Designing an antibody Fv against a Streptomyces SseB family protein

The target is an SseB family protein from an unclassified Streptomyces, possibly a single domain of it: MLGEFRRTAVLVPIDPYGGLWSAHQGGVRWICAFSNEETLARFARTLEDAHRTWEYRTILGARLLDVLVPKLGVPAGVALDAGSEEGVLFPPVEGVVPASAVVDLGGGK

The starting Fv, numbered sequentially along each of VH and VL: VH: QVQLVQSGAEVKKPGSSVKVSCKTSGGRFSNAMINWVRQAPGQGPEWMGRVYISVDYTNYAQKFQGRITITADKSTSTAYMELSSLTSEDTAIYYCARASLAIDPFGFGYWGQGTLVTVSS VL: QSVLTQPPSASGTPGQRVTISCSGSSSNIGNDGVNWYQHLPGTAPKLLMSSNNKRPSGVPARFSGSKSGTSASLAISGLRSEDEADYYCASVDYSGYVDVFGGGTKLTVL

This is the structural model for those sequences.
Amino acid sequence: MLGEFRRTAVLVPIDPYGGLWSAHQGGVRWICAFSNEETLARFARTLEDAHRTWEYRTILGARLLDVLVPKLGVPAGVALDAGSEEGVLFPPVEGVVPASAVVDLGGGK
Amino acid sequence: QVQLVQSGAEVKKPGSSVKVSCKTSGGRFSNAMINWVRQAPGQGPEWMGRVYISVDYTNYAQKFQGRITITADKSTSTAYMELSSLTSEDTAIYYCARASLAIDPFGFGYWGQGTLVTVSS
Amino acid sequence: QSVLTQPPSASGTPGQRVTISCSGSSSNIGNDGVNWYQHLPGTAPKLLMSSNNKRPSGVPARFSGSKSGTSASLAISGLRSEDEADYYCASVDYSGYVDVFGGGTKLTVL
């Protein structure tokens, strides 16, 4: 799962302020990423402004986790395919993000 | 669609352990975040911990740290919660629950039927 | 006791509007969304409201939610006898990344 995601190019929407689209949930800022335009469109239909055109960038999953997450400077992870039953979270934990971006979520391993 | 079926009720002696199972069907188990919540008689629900199955990561409520273990078996699509050093205060109905990323990653949209664990001397 | 505070009971007659409050702190409701659960005795809890005011599919429109500061409210309009249940609020507490619940409100339909 993680290894496959890291090797996959994903769509990352741009918010109205030119930043990465994200949502704060569970004490973590989740960067929204999508497998394809179909899953992005499904998510977009759940928003109040469901008919606007989406700007997005295509980013490798590994770059999202290793470079973009640490740059946010806050506890952050990736939500892949939010709005879909097949969606998955990549939390900011050891083995998922670089050590500098790891947050202790109270894990007992 | 998504269903969670838990193991049956258990009666335990103080000092022992209990392991509750949560078999899932529907959806993709490898993507799931399975949560455990208990409710003692006359009290509100109490979150115990969760496992992010996609990355094999668990986090526990501080109250249970050191005596709770949450695991998952992908081959059987089953999650487990084990609680050790039981006391009468652990008598409760134990639930497994799954968030729905179609709605909210921390809103538990799918629940098991509950497992009554009674701890008596 | 419970991290989030709810009145222990509420009541109304059929057709009335009832509200249930939930009080927290800056470390939970003040910084994160609020979820509401309906719990009928003998059944599993049901997610009734998420992210303060988002109604899951299958939940009647007469249920609504709001949040202001460190407090949240669940409103039930057009009260029906089947609404008699326990209601719990929940949020994530950012100090430990843990879910926290209210003590519950028993709603009686008179």
């Amino acid at each position: 799962m993680l290894g496959e995601f890291r090797r996959t190019a994903v769509l990352v929407p741009i918010d109205p302020y030119g930043g990465l689209w994200s949502a704060h949930q569970g004490g973590v800022r989740w960067i929204c990423a999508f497998s394809n335009e179909e899953t992005l469109a499904r998510f977009a239909r759940t928003l109040e402004d469901a008919h606007r055109t989406w700007e997005y960038r295509t980013i490798l999953g590994a770059r999202l986790l290793d470079v973009l997450v640490p740059k946010l400077g806050v506890p952050a992870g990736v939500a892949l395919d939010a709005g879909s039953e097949e969606g998955v979270l990549f939390p900011p934990v050891e083995g998922v993000v670089p050590a500098s971006a790891v947050v202790d979520l109270g894990g007992g391993k | 669609q998504v269903q969670l079926v838990q193991s049956g009720a258990e009666v335990k002696k103080p000092g022992s352990s209990v392991k509750v199972s949560c078999k899932t069907s529907g959806g993709r188990f490898s993507n799931a975040m399975i949560n455990w919540v208990r409710q003692a008689p006359g009290q509100g629900p109490e979150w115990m911990g969760r496992v992010y199955i996609s990355v094999d990561y668990t986090n526990y409520a501080q109250k249970f740290q050191g005596r709770i273990t949450i695991t998952a078996d992908k081959s059987t699509s089953t999650a487990y919660m084990e609680l050790s050093s039981l006391t009468s205060e652990d008598t409760a109905i134990y639930y497994c629950a799954r968030a729905s990323l179609a709605i909210d990653p921390f809103g538990f949209g799918y629940w098991g039927q509950g497992t009554l664990v009674t701890v008596s001397s | 006791q419970s991290v989030l505070t709810q009145p222990p009971s509420a009541s109304g007659t059929p057709g009335q509007r009832v509200t249930i409050s939930c009080s927290g702190s800056s470390s939970n409701i003040g910084n994160d969304g609020v979820n509401w659960y309906q719990h009928l005795p003998g059944t599993a809890p049901k997610l009734l409201m998420s992210s303060n005011n988002k109604r899951p599919s299958g939940v009647p429109a007469r249920f609504s939610g709001s949040k202001s500061g460190t407090s949240a409210s669940l409103a039930i309009s057009g009260l029906r006898s089947e609404d008699e249940a326990d209601y719990y609020c929940a949020s994530v507490d950012y100090s430990g990344y843990v879910d926290v619940f209210g003590g519950g409100t028993k709603l009686t339909v008179l």

All structures and binding changes described here are computed predictions, not experimental observations.

1. The first candidate puts arginine in place of VH Tyr57 and asparagine in place of VH Thr58. Predicted affinity is far lower, with no reliable binding pose. Tyr57 lay against the target's Val93, Leu105 and Gly107, while Thr58 bonded to Gly108 through its backbone. A charged arginine may suit that nonpolar patch poorly, though either mutation could be responsible. The starting design remains the current lead.

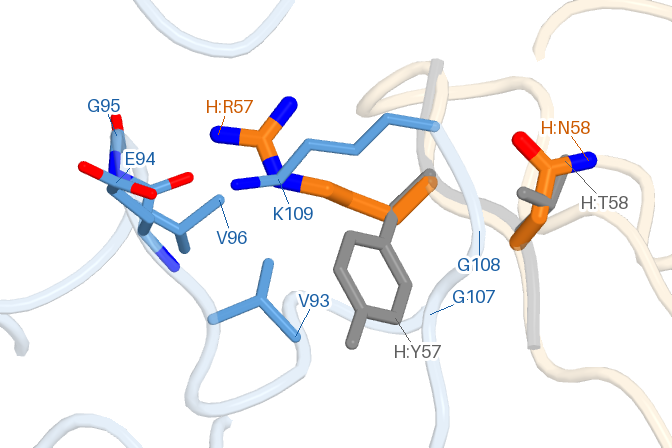
Arginine at VH 57 and asparagine at VH 58, laid onto the earlier pose near target Val93, Gly107 and Gly108, with old side chains gray, new ones orange and the target blue. Each close-up shows one of several predicted models, with close polar atoms joined by dashes; some don't hold up in repeat predictions, and the text doesn't count them.

2. Leucine replaces VH Pro105, and proline replaces VL Gly33. The pair is predicted to strengthen binding. VH Pro105 touched target Gln25 and Leu89; the leucine keeps Gln25 and reaches Trp30, a plausible partner for a larger hydrophobic side chain. The new VL proline meets Gln25, where glycine had no steady contact. Either could contribute, and both enter the current lead.

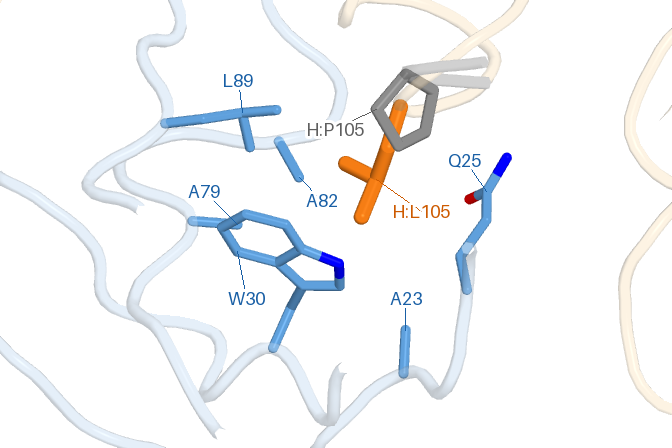
Leucine in place of VH Pro105, near target Gln25, Trp30 and Leu89.

3. With asparagine in place of VL Asp32 and phenylalanine in place of VL Tyr97, the candidate scores below the current lead. Asn32 keeps the hydrogen bond to the target's Gly26 backbone but leaves Gln25. Phe97 holds target Gly26 and Leu105 but loses Gly27 and Val103. This thinner coverage may explain the drop, and neither mutation is kept.

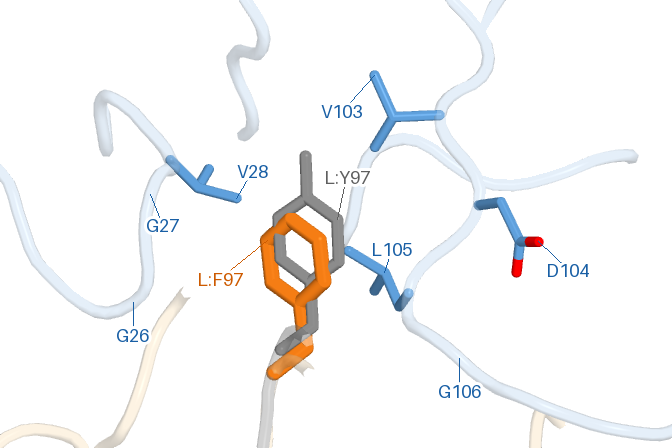
Phenylalanine in place of VL Tyr97, near target Gly27, Val103 and Leu105.

4. Next come leucine in place of VH Met33 and tyrosine in place of VL Pro33. Predicted affinity is about the same. Leucine only grazes target Leu89, which methionine rested against, and tyrosine meets Gln25 as proline did. The larger ring finds no new partner, and the current lead stands.

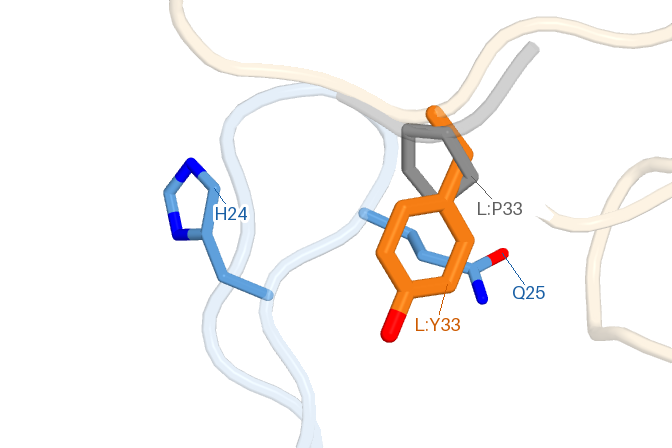
Tyrosine in place of VL Pro33, beside target His24 and Gln25.

5. Aspartate in place of VH Ser100, with methionine in place of VH Phe106, is strongly disfavored by the calculation. No dependable pose emerges. Ser100 hydrogen-bonded to target Glu85, which an aspartate would probably repel. Phe106 covered target Gln25, Trp30 and Leu89, where flexible methionine may be a poor substitute for a flat ring. Both mutations are dropped.

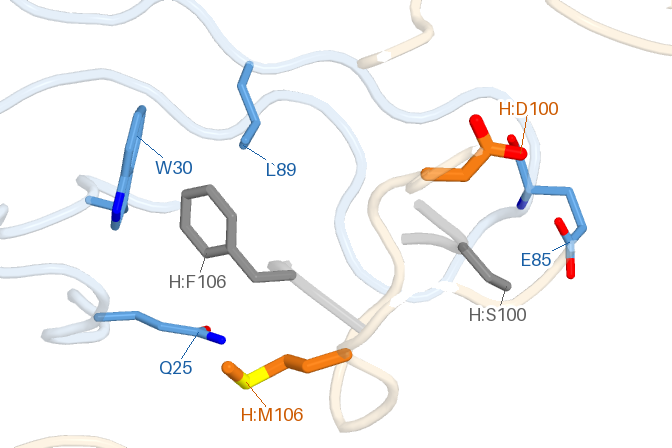
Aspartate at VH 100 and methionine at VH 106, laid onto the earlier pose near target Glu85, Gln25 and Trp30.

6. This candidate has glycine in place of VH Asp104 and isoleucine in place of VL Val92. It scores level with the current lead. Glycine gives up a hydrogen bond to target Gln25, while isoleucine sits against Gly26 as valine did. The bond appears dispensable, but neither mutation is adopted.

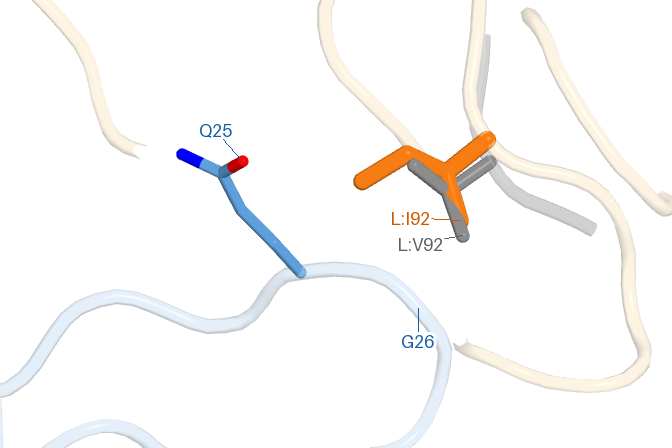
Isoleucine in place of VL Val92, beside target Gln25 and Gly26.

7. Asparagine takes the place of VH Ser54, and tyrosine that of VH Phe106. Predicted binding hardly changes. Asn54 preserves the hydrogen bond to the target's Leu89 backbone and adds contact with Val88. Tyr106 stays on target Gln25 and Trp30, trading Leu89 for Gly26. These conservative swaps seem to do the same jobs, and the current lead stays.

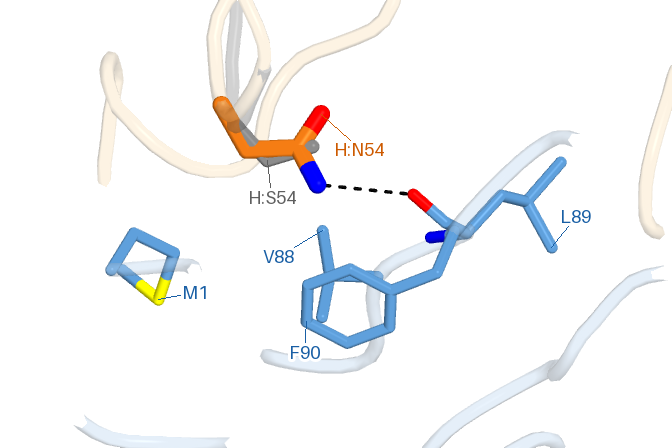
Asparagine in place of VH Ser54, near target Met1, Val88 and Leu89.

8. With leucine in place of VH Ser30 and glutamate in place of VH Asp104, the calculation shows no clear preference. Leucine, like serine, only brushes target Met1, and the longer acid still hydrogen-bonds to Gln25. Little changes at the interface, and neither is kept.

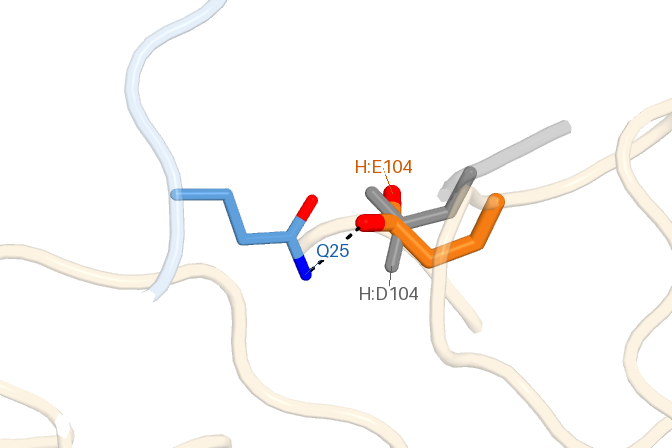
Glutamate in place of VH Asp104, beside target Gln25.

9. Alanine replaces VH Thr58, and asparagine replaces VL Pro33. Predicted affinity is higher. Like threonine in the current lead, alanine only skims target Gly107 and Gly108, and asparagine touches Gln25 less than proline did, so their own contacts do not explain the gain. Elsewhere, VH Leu105 gains a backbone hydrogen bond to target Gln25, and VL Asp32 regains one to the Gly27 backbone, suggesting that the loops settle better. This becomes the current lead.

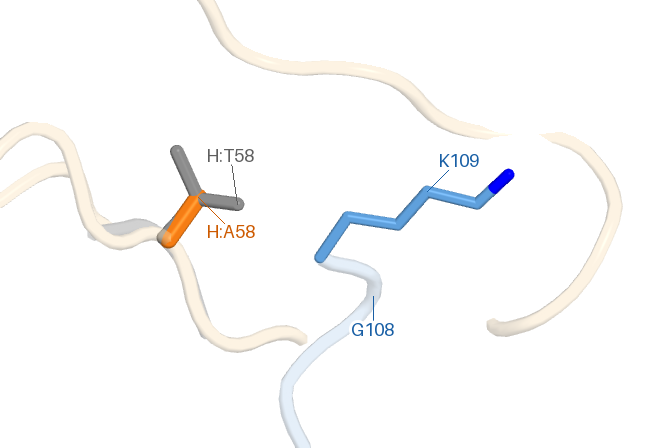
Alanine in place of VH Thr58, near target Gly108 and Lys109.

10. Lysine in place of VH Arg28 and serine in place of VL Tyr94 leave predicted affinity essentially unchanged. Despite its positive charge, lysine does not retain the salt bridge to target Glu86. Serine, like tyrosine, makes only glancing contact with target Gly27. The salt bridge seems nonessential here, and the current lead is retained.

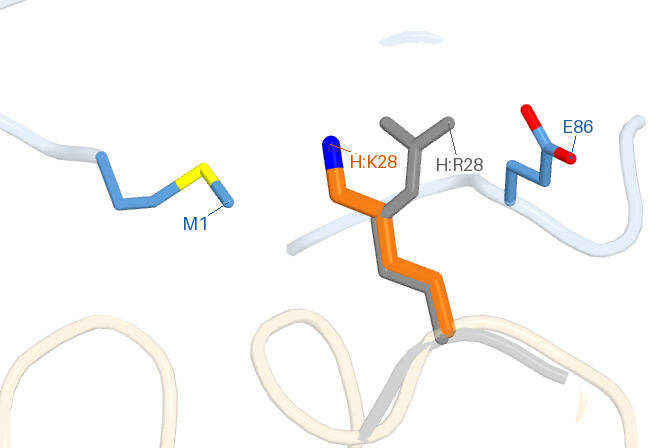
Lysine in place of VH Arg28, near target Met1 and Glu86.

11. Serine again replaces VL Tyr94, now with phenylalanine in place of VL Tyr97. This is predicted to weaken binding. Ser94 remains peripheral, while Phe97 leaves target Gly27 and Val103 for Val28, Trp30 and Pro92. VH Asn59 and Tyr60 also lose hydrogen bonds to the backbone of the target's tail. Since Ser94 was tolerated in candidate 10 and Phe97 also appeared in candidate 3, the missing hydroxyl at 97 is the likelier cause. Neither mutation carries forward.

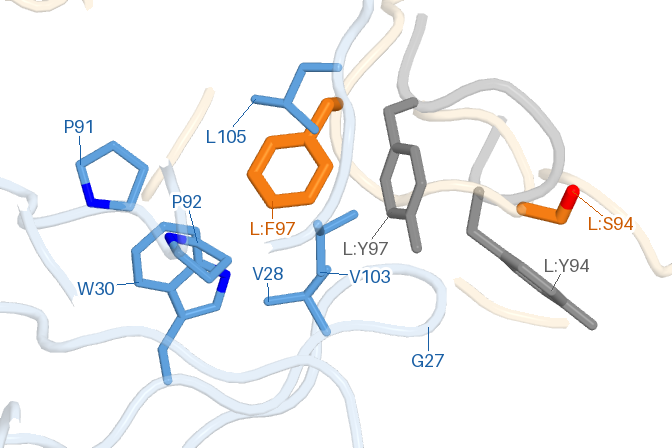
Phenylalanine at VL 97 and serine at VL 94, near target Gly27, Val28, Trp30 and Leu105.

12. A candidate with aspartate in place of VH Ser30 and phenylalanine in place of VH Tyr57 scores on a par with the current lead. Asp30 moves against target Met1. Phe57 loses the hydrogen bond to the target's Gly107 backbone but still covers Val93 and Leu105. Alongside candidate 1, this suggests the ring matters more than its hydroxyl. The current lead is unchanged.

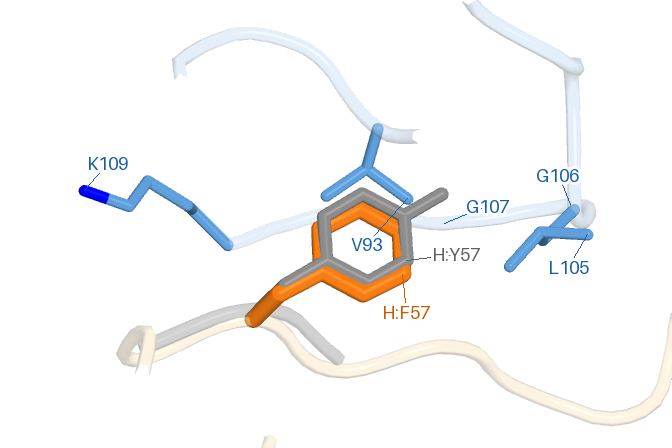
Phenylalanine in place of VH Tyr57, near target Val93, Leu105 and Gly107.

13. Phenylalanine replaces VH Ser54, and asparagine replaces VH Ala102. Predicted affinity holds steady. Phe54 exchanges the hydrogen bond to target Leu89 for hydrophobic contact with Met1, Val88 and Phe90. Asn102 sits more loosely against target Ser84 and Glu85, and VH Ser100 loses its bond to Glu85. Gains and losses may cancel, and neither mutation is kept.

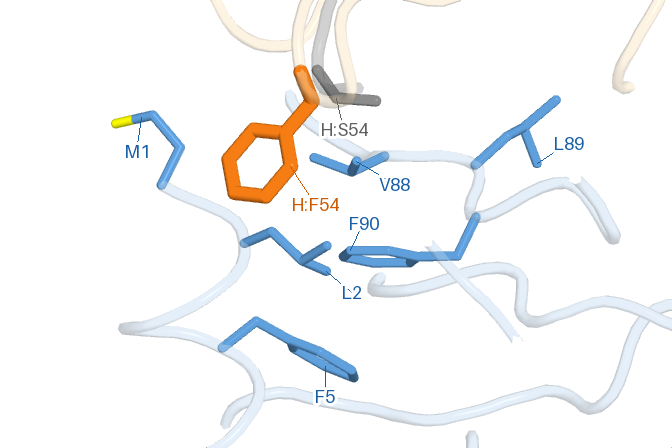
Phenylalanine in place of VH Ser54, near target Met1, Val88 and Phe90.

14. Glycine in place of both VH Arg28 and VH Ser54 is disfavored by the calculation. The salt bridge to target Glu86 and the hydrogen bond to Leu89 disappear, as does VH Asn31's bond to the Glu86 backbone. Earlier candidates tolerated losing either of the first two, so the cost may come from their combined loss or from glycine's flexibility. The current lead stays.

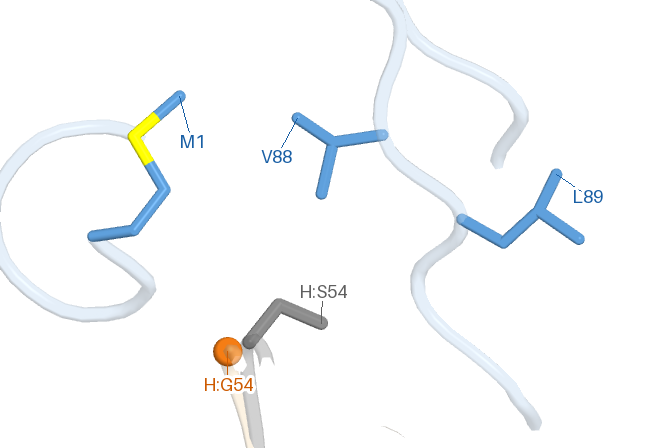
Glycine in place of VH Ser54, near target Met1, Val88 and Leu89.

15. With glycine in place of VH Tyr52 and aspartate in place of VH Leu105, predicted affinity is much lower. Tyr52 rested on target Leu89 and Pro91, and VH Leu105 on Gln25, Trp30 and Leu89. Neither replacement holds a steady contact, and the pose shifts. Removing a ring and bringing a charge to this hydrophobic surface could each be costly, and both are discarded.

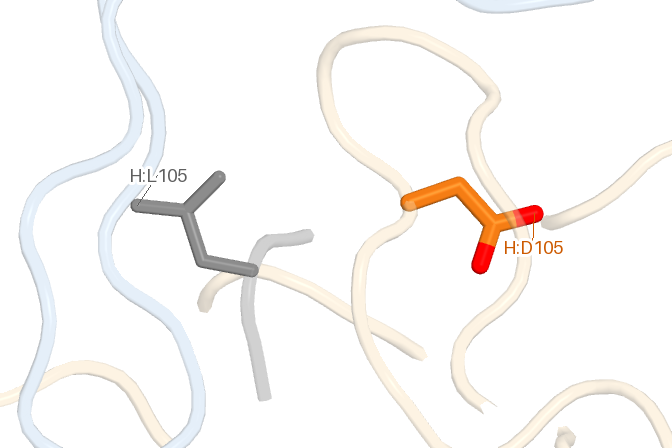
Aspartate in place of VH Leu105, with the old binder laid onto the new pose and no target residue close enough to draw.

Candidate 9 is the best design overall, with predicted affinity far above the start and a confidently modelled interface. It carries leucine in place of VH Pro105, alanine in place of VH Thr58 and asparagine in place of VL Gly33: VH: QVQLVQSGAEVKKPGSSVKVSCKTSGGRFSNAMINWVRQAPGQGPEWMGRVYISVDYANYAQKFQGRITITADKSTSTAYMELSSLTSEDTAIYYCARASLAIDLFGFGYWGQGTLVTVSS VL: QSVLTQPPSASGTPGQRVTISCSGSSSNIGNDNVNWYQHLPGTAPKLLMSSNNKRPSGVPARFSGSKSGTSASLAISGLRSEDEADYYCASVDYSGYVDVFGGGTKLTVL

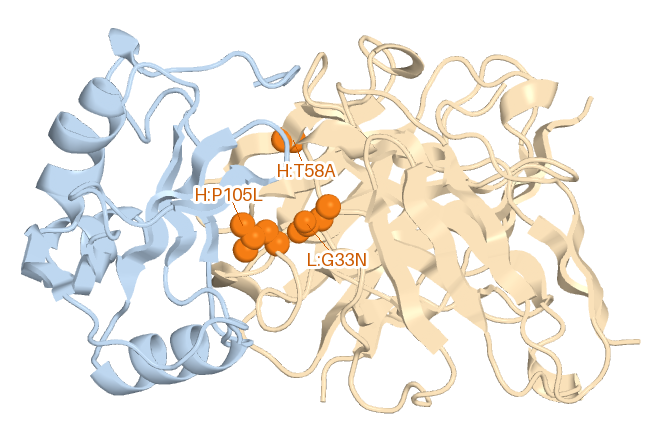
The final complex, with the target pale blue, the binder pale orange and side chains that differ from the start as orange spheres.

Mutations came in pairs, so preferences at single positions are inferences. The predictions favor hydrophobic cover for the target's Trp30 and Val88 to Pro91, supplied by VH Tyr52, Val55, Leu101, Leu105 and an aromatic ring at VH 106. They also favor a ring at VH 57 against target Val93 and Leu105, with VH Asn59 and Tyr60 bonding to the tail's backbone. At the target's Gln25 to Gly27 turn, they favor retaining VL Asp32 and especially Tyr97. Near target Glu85, neutral hydrogen-bonding side chains such as VH Ser100 and Tyr110 fit the model. VH 30 and 104 and VL 94 appear permissive, and VH 54 accepts serine, asparagine or phenylalanine. The predictions argue against charges on the hydrophobic patches, an acid beside target Glu85, phenylalanine at VL 97, and glycine at VH 52 or at VH 28 and 54 together.